Mutating a minibinder against a PTS sugar transporter subunit IIB

An exposed patch of methionine and leucine, bordered by lysine and arginine, poses a double problem: a binder has to cover greasy side chains while accommodating the positive charges beside them. Here the patch belongs to PTS sugar transporter subunit IIB from an unclassified Ligilactobacillus. All structures and binding effects described are computed, and none is measured.

Target sequence: MIKVLAACGSGMGSSMMIRLKIQKILKDMGVDAQVESTSVAEAKSIGKQYDIVVVSEQLTNQFGEMPNTHLVGLKNLMDDAEIKDKITPLIAK

Starting binder, 85 residues: SMRARAERLVDEFEAGVASMLAAGQPGFNARTAVEAGVTLVETLAPEAEYVGRRLGRILRKHFDDPDAIREFERAVDEIVAAFNN

Here is the predicted structure of the unmutated complex.
């Protein structure tokens, strides 16, 4: 099971929208995933507990090193193709 | 409880819609909101009728796209039917 954490700078509500989109994309790919959402501030603290952390690309520089976690920056949070293109290579196989 | 979790997530969904619209998020519109809403209903399937009714009101409140909202309602009906089968 892959653990994904979605966060954006505008708060929990906006993080939920990206969480639901990622959840849909991974379900359609047949991937067993747990997708959660949180604030960027909290994600900087707990993100290391996840396999993938997804944020707006301009926020990636706020994160420290997370050696067991893939940090993904998105140009457009609502771009399904971008999300799929960036997440697919990170899924084990 | 499952209902309490459903209520909290519905409130969070509306906050997300409002936030995305206030920010002018590119690509966020009635159809992307409907997609997110359907995903949430699927996640909360034991409460699909309740969640579907609440999200339908939210979508009508924030969007003037009756075709998208009708598609949402159809998807919810399918989820409810599948859960009860």
């Amino acid at each position: 099971m892959i653990k994904v954490l979605a966060a954006c700078g505008s708060g929990m509500g906006s993080s939920m929208m990206i969480r639901l989109k990622i959840q849909k994309i991974l379900k359609d790919m047949g991937v067993d995933a747990q997708v959660e959402s949180t604030s960027v501030a909290e994600a900087k603290s707990i993100g290391k507990q996840y396999d993938i952390v997804v944020v707006s690309e301009q926020l990636t520089n706020q994160f420290g090193e997370m050696p067991n976690t893939h940090l993904v920056g998105l140009k457009n949070l609502m771009d399904d193709a971008e999300i799929k293109d960036k997440i697919t290579p990170l899924i084990a196989k | 409880s499952m209902r309490a979790r459903a209520e909290r997530l519905v409130d969070e969904f509306e906050a997300g819609v409002a936030s995305m619209l206030a920010a002018g998020q590119p690509g966020f519109n009635a159809r992307t909101a409907v997609e997110a809403g359907v995903t949430l209903v699927e996640t909360l399937a034991p409460e699909a009728e309740y969640v579907g009714r609440r999200l339908g009101r939210i979508l009508r409140k924030h969007f003037d796209d009756p075709d998208a909202i009708r598609e949402f309602e159809r998807a919810v009906d399918e989820i409810v039917a599948a859960f009860n089968n």

The binder meets the target through its first two helices and the loop between them. Each trial mutates the incumbent, the best design so far, and is judged against it.

For the S19T variant, the predicted strength of binding persists. Binder Ser19, in the first helix, hydrogen bonds to target Ser14, whereas threonine only grazes Ser10 and Ser14. That bond appears dispensable, but nothing is gained, so the starting design remains the incumbent.

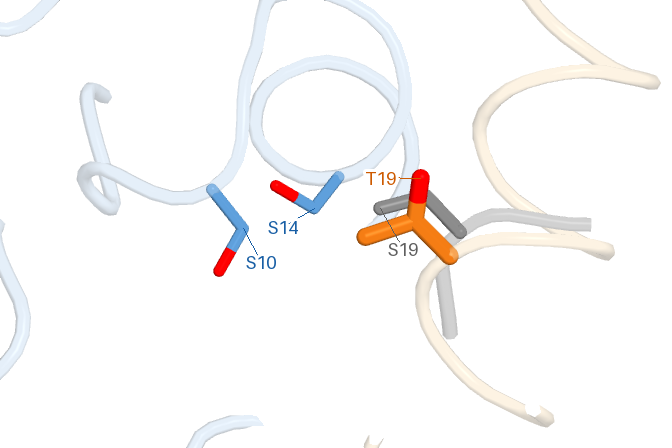
S19T near target Ser10 and Ser14, with the old side chain gray, the new one orange and target residues blue. These views use one predicted model apiece and draw its polar contacts as dashes; only those that persist from model to model count as bonds in the text.

After P26G+T39E, the modelled affinity is lower. Binder loop position 26 brushes target Asn76 and Met78 with either residue. In the second helix, Thr39 rests on target Leu20 and Gln23; glutamate reaches Leu20 and Lys24, hydrogen bonds to Gln23 and forms a salt bridge with Lys27. The extra contacts do not explain the loss, which could reflect a looser loop or a charge beside leucine.

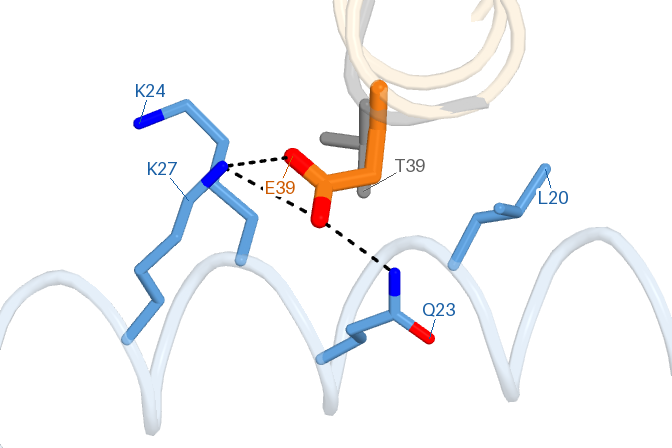
T39E with target Leu20, Gln23, Lys24 and Lys27.

Following T39K, the target is expected to be bound far worse than by the incumbent. The threonine lay against target Leu20 and Gln23, and with lysine no reliable complex emerges. A positive charge plausibly suits neither the leucine nor nearby target Lys24 and Lys27.

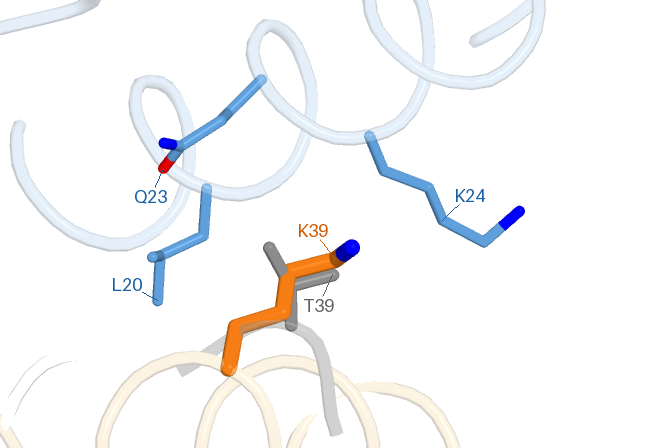
T39K with target Leu20, Gln23 and Lys24.

Introducing L9V keeps the predicted affinity about where it was. Leu9, in the binder's first helix, leans on target Met16, which the shorter valine scarcely reaches. This contact seems to contribute little, and the incumbent stands.

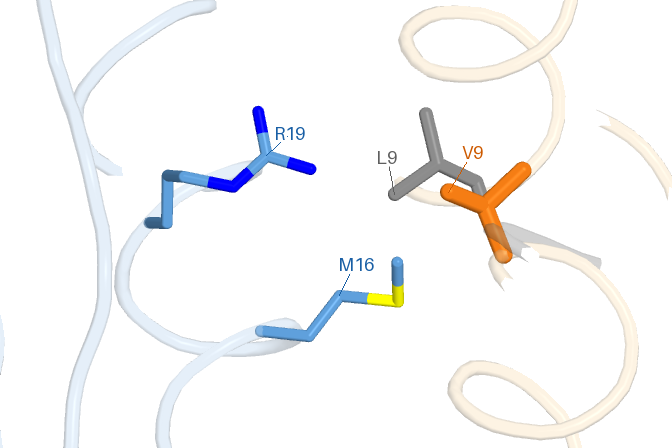
L9V with target Met16 and Arg19.

For the M20W variant, the computed strength of binding shrinks. Binder Met20, in the first helix, nestles against target Ser14, Met17 and Met78. Tryptophan keeps these, adds Ile18 and Leu77, and hydrogen bonds to Ser14. However, binder Gln25 loses its hydrogen bond to target Asn76, and binder Arg5 comes close to the like-charged target Arg19. The rigid ring may win its contacts by shifting the rest of the interface.

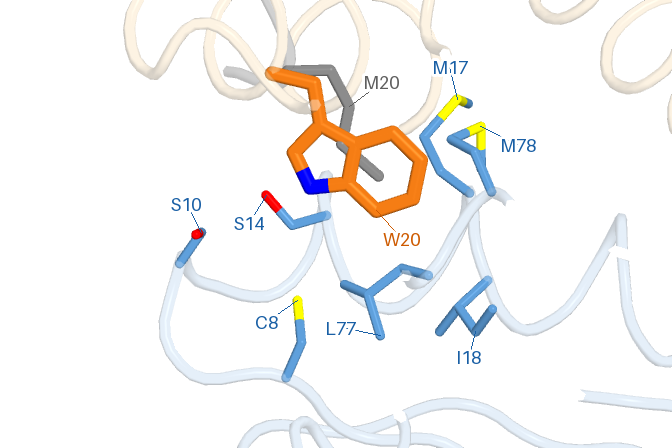
M20W with target Ser14, Met17, Ile18, Leu77 and Met78.

After M20I+E42V, the predicted affinity is much lower, and the binder's placement is uncertain. A branched side chain replaces the methionine lying on target Ser14, Met17 and Met78, while binder Glu42, in the second helix, gives up the charge that paired with target Lys27. Either change could be responsible.

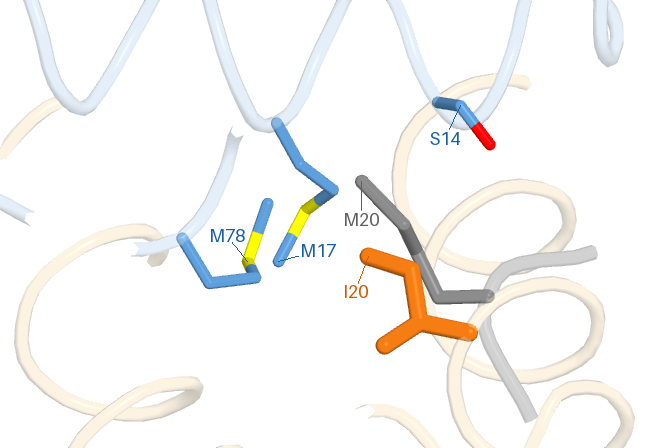
M20I with target Ser14, Met17 and Met78.

Following L9V+F28S, the target is predicted to be held far more weakly, with no dependable docking geometry. Since L9V alone was tolerated, suspicion falls on F28S. The ring of binder Phe28, in the loop, covers target Met17 and Met78, and a small polar serine would leave much of that surface bare.

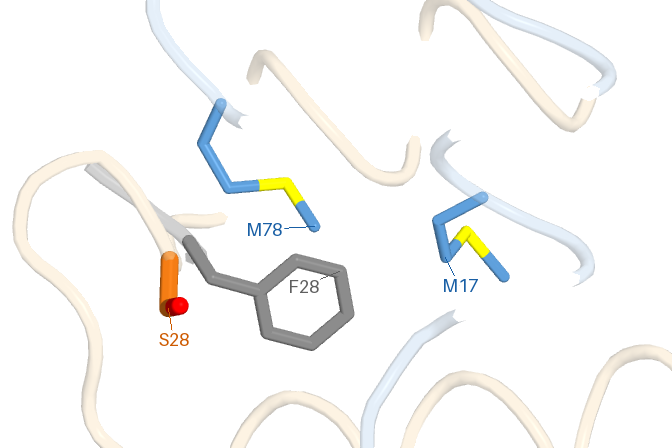
F28S with target Met17 and Met78.

Introducing G27F+F28L sharply lowers the modelled affinity and leaves the complex poorly defined. Binder Gly27 just skims target Met78, next to where Phe28 meets Met17 and Met78. The loop may need glycine's backbone freedom, the ring at position 28, or both.

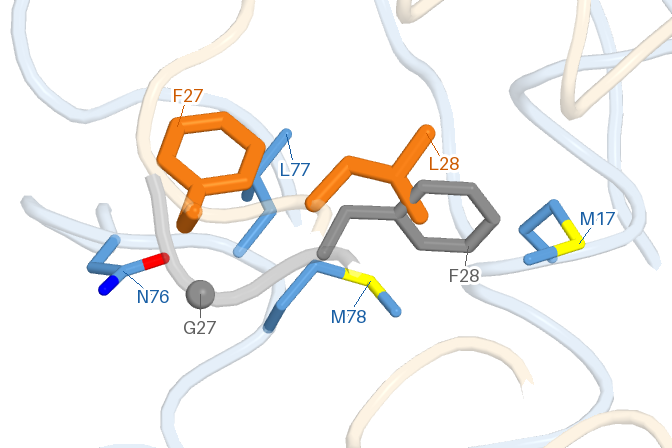
G27F+F28L with target Met17, Asn76, Leu77 and Met78.

For the F13Y+E42D variant, the expected strength of binding holds. Tyrosine lies on target Met16 and Met17 just as Phe13 does from the binder's first helix, and aspartate retains the salt bridge to target Lys27. Both mutations conserve the local chemistry, and neither is carried forward.

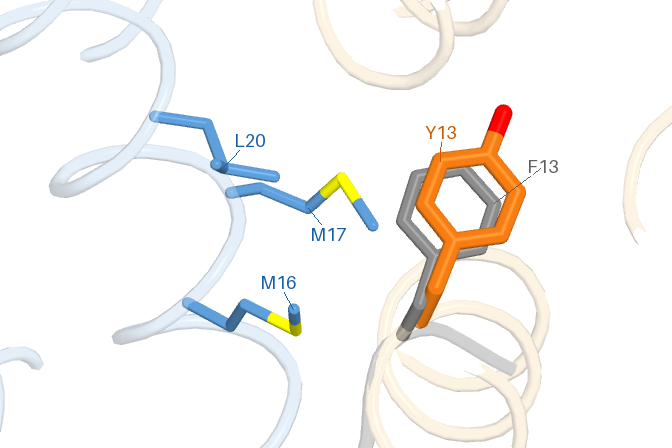
F13Y with target Met16, Met17 and Leu20.

After A36L+T39V, the predicted affinity is higher. Ala36, in the binder's second helix, touches only target Leu20, while leucine spans Met17, Leu20 and Lys21. Valine keeps the contacts of Thr39 with target Leu20 and Gln23 and adds Lys24. Both mutations put more hydrocarbon against the patch and the lysines' aliphatic stems, a likely source of the gain, though their shares cannot be separated. This variant becomes the incumbent.

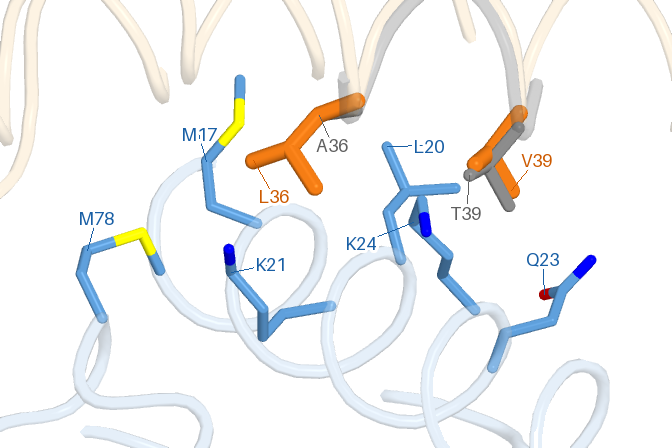
A36L+T39V with target Met17, Leu20, Lys21, Gln23, Lys24 and Met78.

Following A15P+V17T, the target is expected to be bound worse than by the incumbent. Binder Ala15 loses a faint contact with target Gly13, and position 17 stays at the fringe of target Met17. Binder Met20 even gains packing on target Met78. These contacts explain little; proline may disturb the first helix, or threonine its packing within the binder.

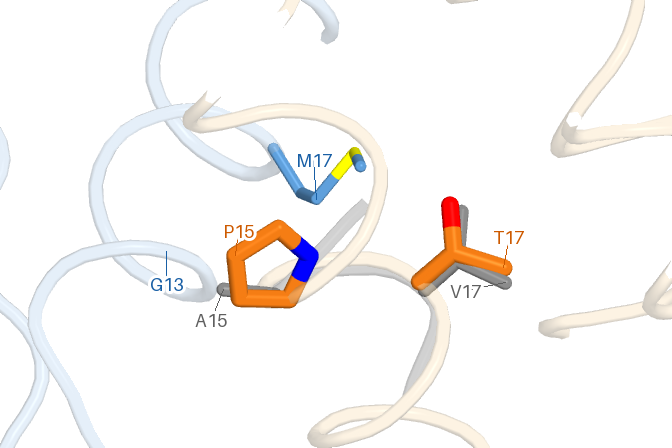
A15P+V17T with target Gly13 and Met17.

Introducing T43E raises the computed affinity. Thr43, in the binder's second helix, hydrogen bonds to target Gln23, whereas the longer glutamate forms a salt bridge with target Arg19. The charge pair apparently outweighs both the old bond and the packing that binder Val39 loses on Gln23. T43E joins A36L+T39V in the incumbent.

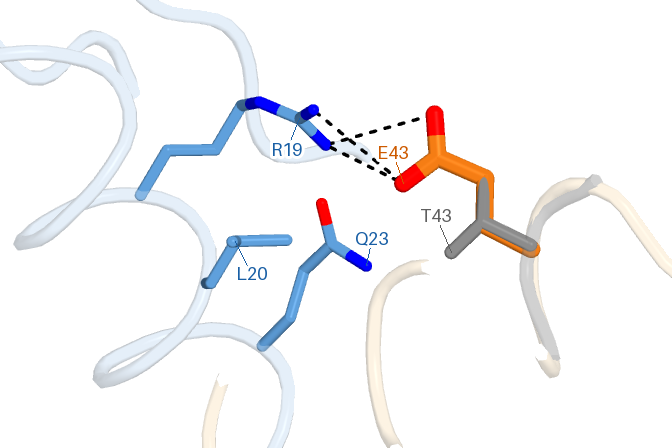
T43E with target Arg19, Leu20 and Gln23.

For the E35A+A45P variant, the predicted strength of binding declines. Glu35, in the binder's second helix, forms salt bridges with target Lys21 and Lys24, despite lying near the like-charged Asp80; alanine makes no lasting contact. Binder loop position 45 stays off the target with either residue. The lost bridges are the obvious suspect, but an effect of proline on the backbone is not excluded.

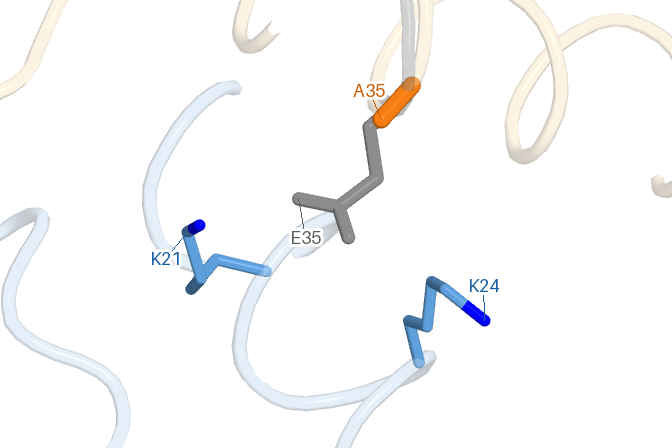
E35A with target Lys21 and Lys24.

After L36E+E42Y, the modelled affinity is far lower, and no trustworthy arrangement is found. In the incumbent, binder Leu36 sits among target Met17, Leu20, Lys21 and Met78. Glutamate would bring a charge into this largely nonpolar hollow, while tyrosine at 42 forfeits the salt bridge to target Lys27.

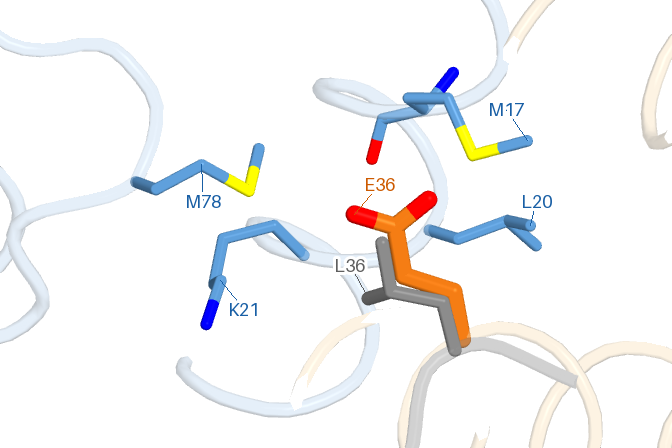
L36E laid onto the earlier design's pose, with target Met17, Leu20, Lys21 and Met78.

Following Q25L+L36K, the target is predicted to be bound much less well, and the pose is unresolved. Gln25, in the binder's loop, hydrogen bonds to target Asn76 and rests on Met78; a leucine side chain cannot make that bond. Lysine at 36 would place a positive charge among the methionines and beside target Lys21. Both changes could hurt.

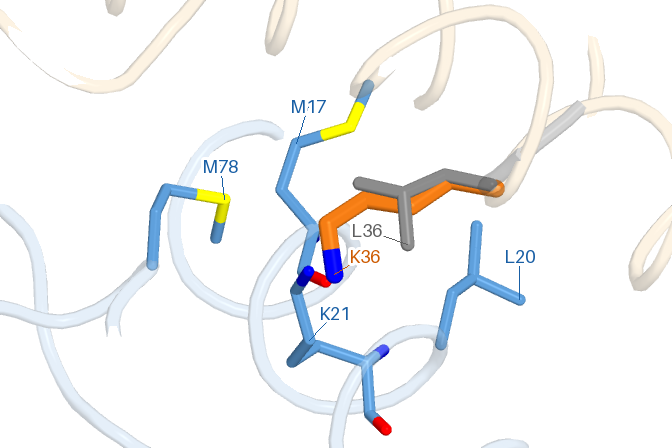
L36K laid onto the earlier design's pose, with target Met17, Leu20, Lys21 and Met78.

Introducing R31A leaves the expected affinity essentially unchanged. Neither arginine nor alanine at this position in the binder's second helix makes steady contact with the target, which fits the outcome. The incumbent is retained.

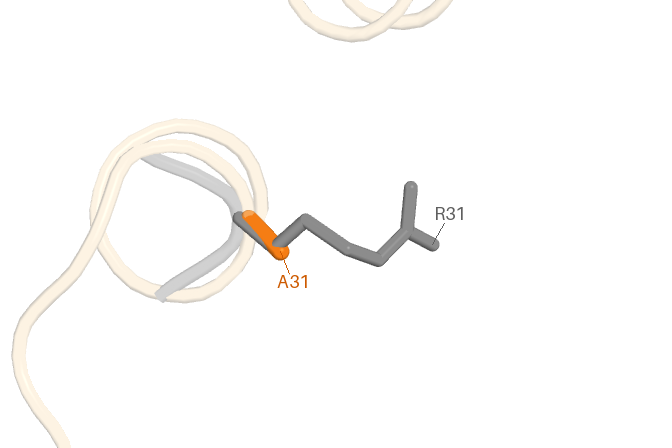
R31A, with no target residue close enough to be drawn.

For the M20V variant, the predicted strength of binding shrinks greatly. Binder Met20 and its replacement both pack against target Met17, so the contacts do not account for the drop. Given that tryptophan also lost, as did the isoleucine-containing pair, methionine's long, flexible, unbranched shape may be what fits here.

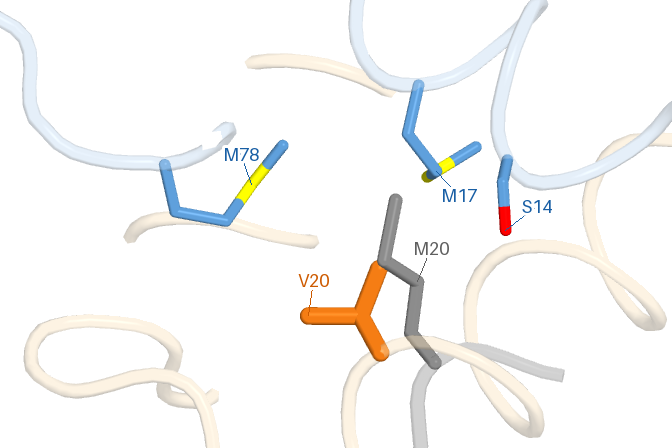
M20V with target Ser14, Met17 and Met78.

After L36E+E43L, the computed affinity is much lower, with no convincing bound structure. Binder position 43 can no longer pair with target Arg19, and a charge again replaces the leucine against target Met17, Leu20, Lys21 and Met78. All three variants charged at 36 fare badly, suggesting a cost of burying charge, although each carries a second mutation.

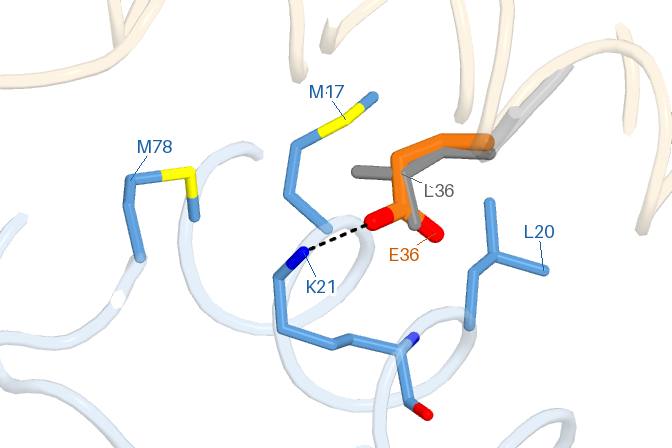
L36E with target Met17, Leu20, Lys21 and Met78.

Following E12N+E42Q, the target is expected to be bound about as well as by the incumbent. Glu12, in the binder's first helix, brushes target Met12, Gly13 and Met16, while asparagine settles on Met16 and binder Leu40 loses its packing there. Glutamine at 42 reduces the salt bridge with target Lys27 to a glancing contact. That bridge seems expendable, unless the asparagine compensates. The incumbent stays.

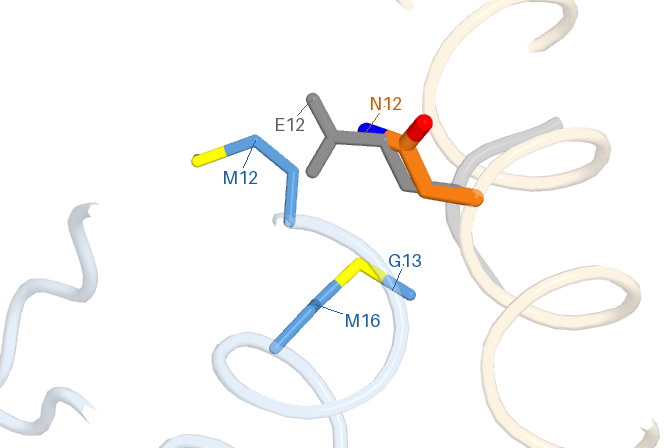
E12N with target Met12, Gly13 and Met16.

The best design overall carries A36L+T39V+T43E. It is predicted to bind far better than the starting design, and its interface is modelled with confidence.

Final binder: SMRARAERLVDEFEAGVASMLAAGQPGFNARTAVELGVVLVEELAPEAEYVGRRLGRILRKHFDDPDAIREFERAVDEIVAAFNN

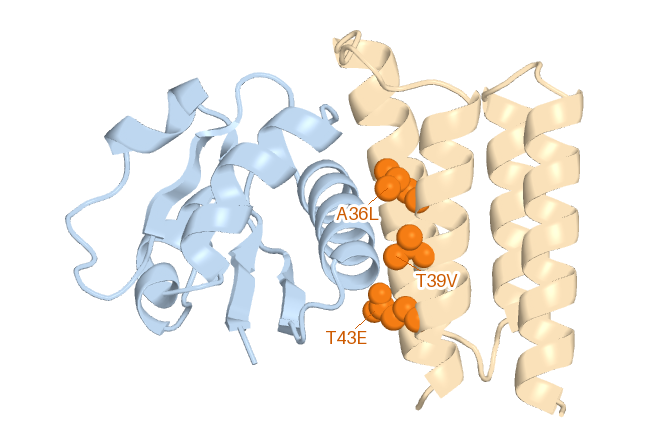
The final complex, with the target pale blue, the binder pale orange and side chains that differ from the start as orange spheres.

The predictions favor a nonpolar cover over target Met16, Met17, Leu20 and Met78. On the binder, that means an aromatic ring at 13, flexible methionine at 20, phenylalanine at 28, and aliphatic side chains at 36, 39 and 40, with leucine at 36 and valine at 39 the best pairing tried. Around the rim, they favor glutamate at 43 for target Arg19 and probably at 35 for Lys21 and Lys24, while binder Gln25 supplies a hydrogen bond to target Asn76. Binder positions 9, 12, 19, 31 and 42 tolerate at least some change.

The predictions argue against lysine at 39 and against tryptophan or valine at 20. With less certainty, because the mutations came in pairs, they also disfavor charge at 36, glutamate at 39, a smaller residue at 28, proline in the first helix, and replacing the loop's Pro26 or Gly27.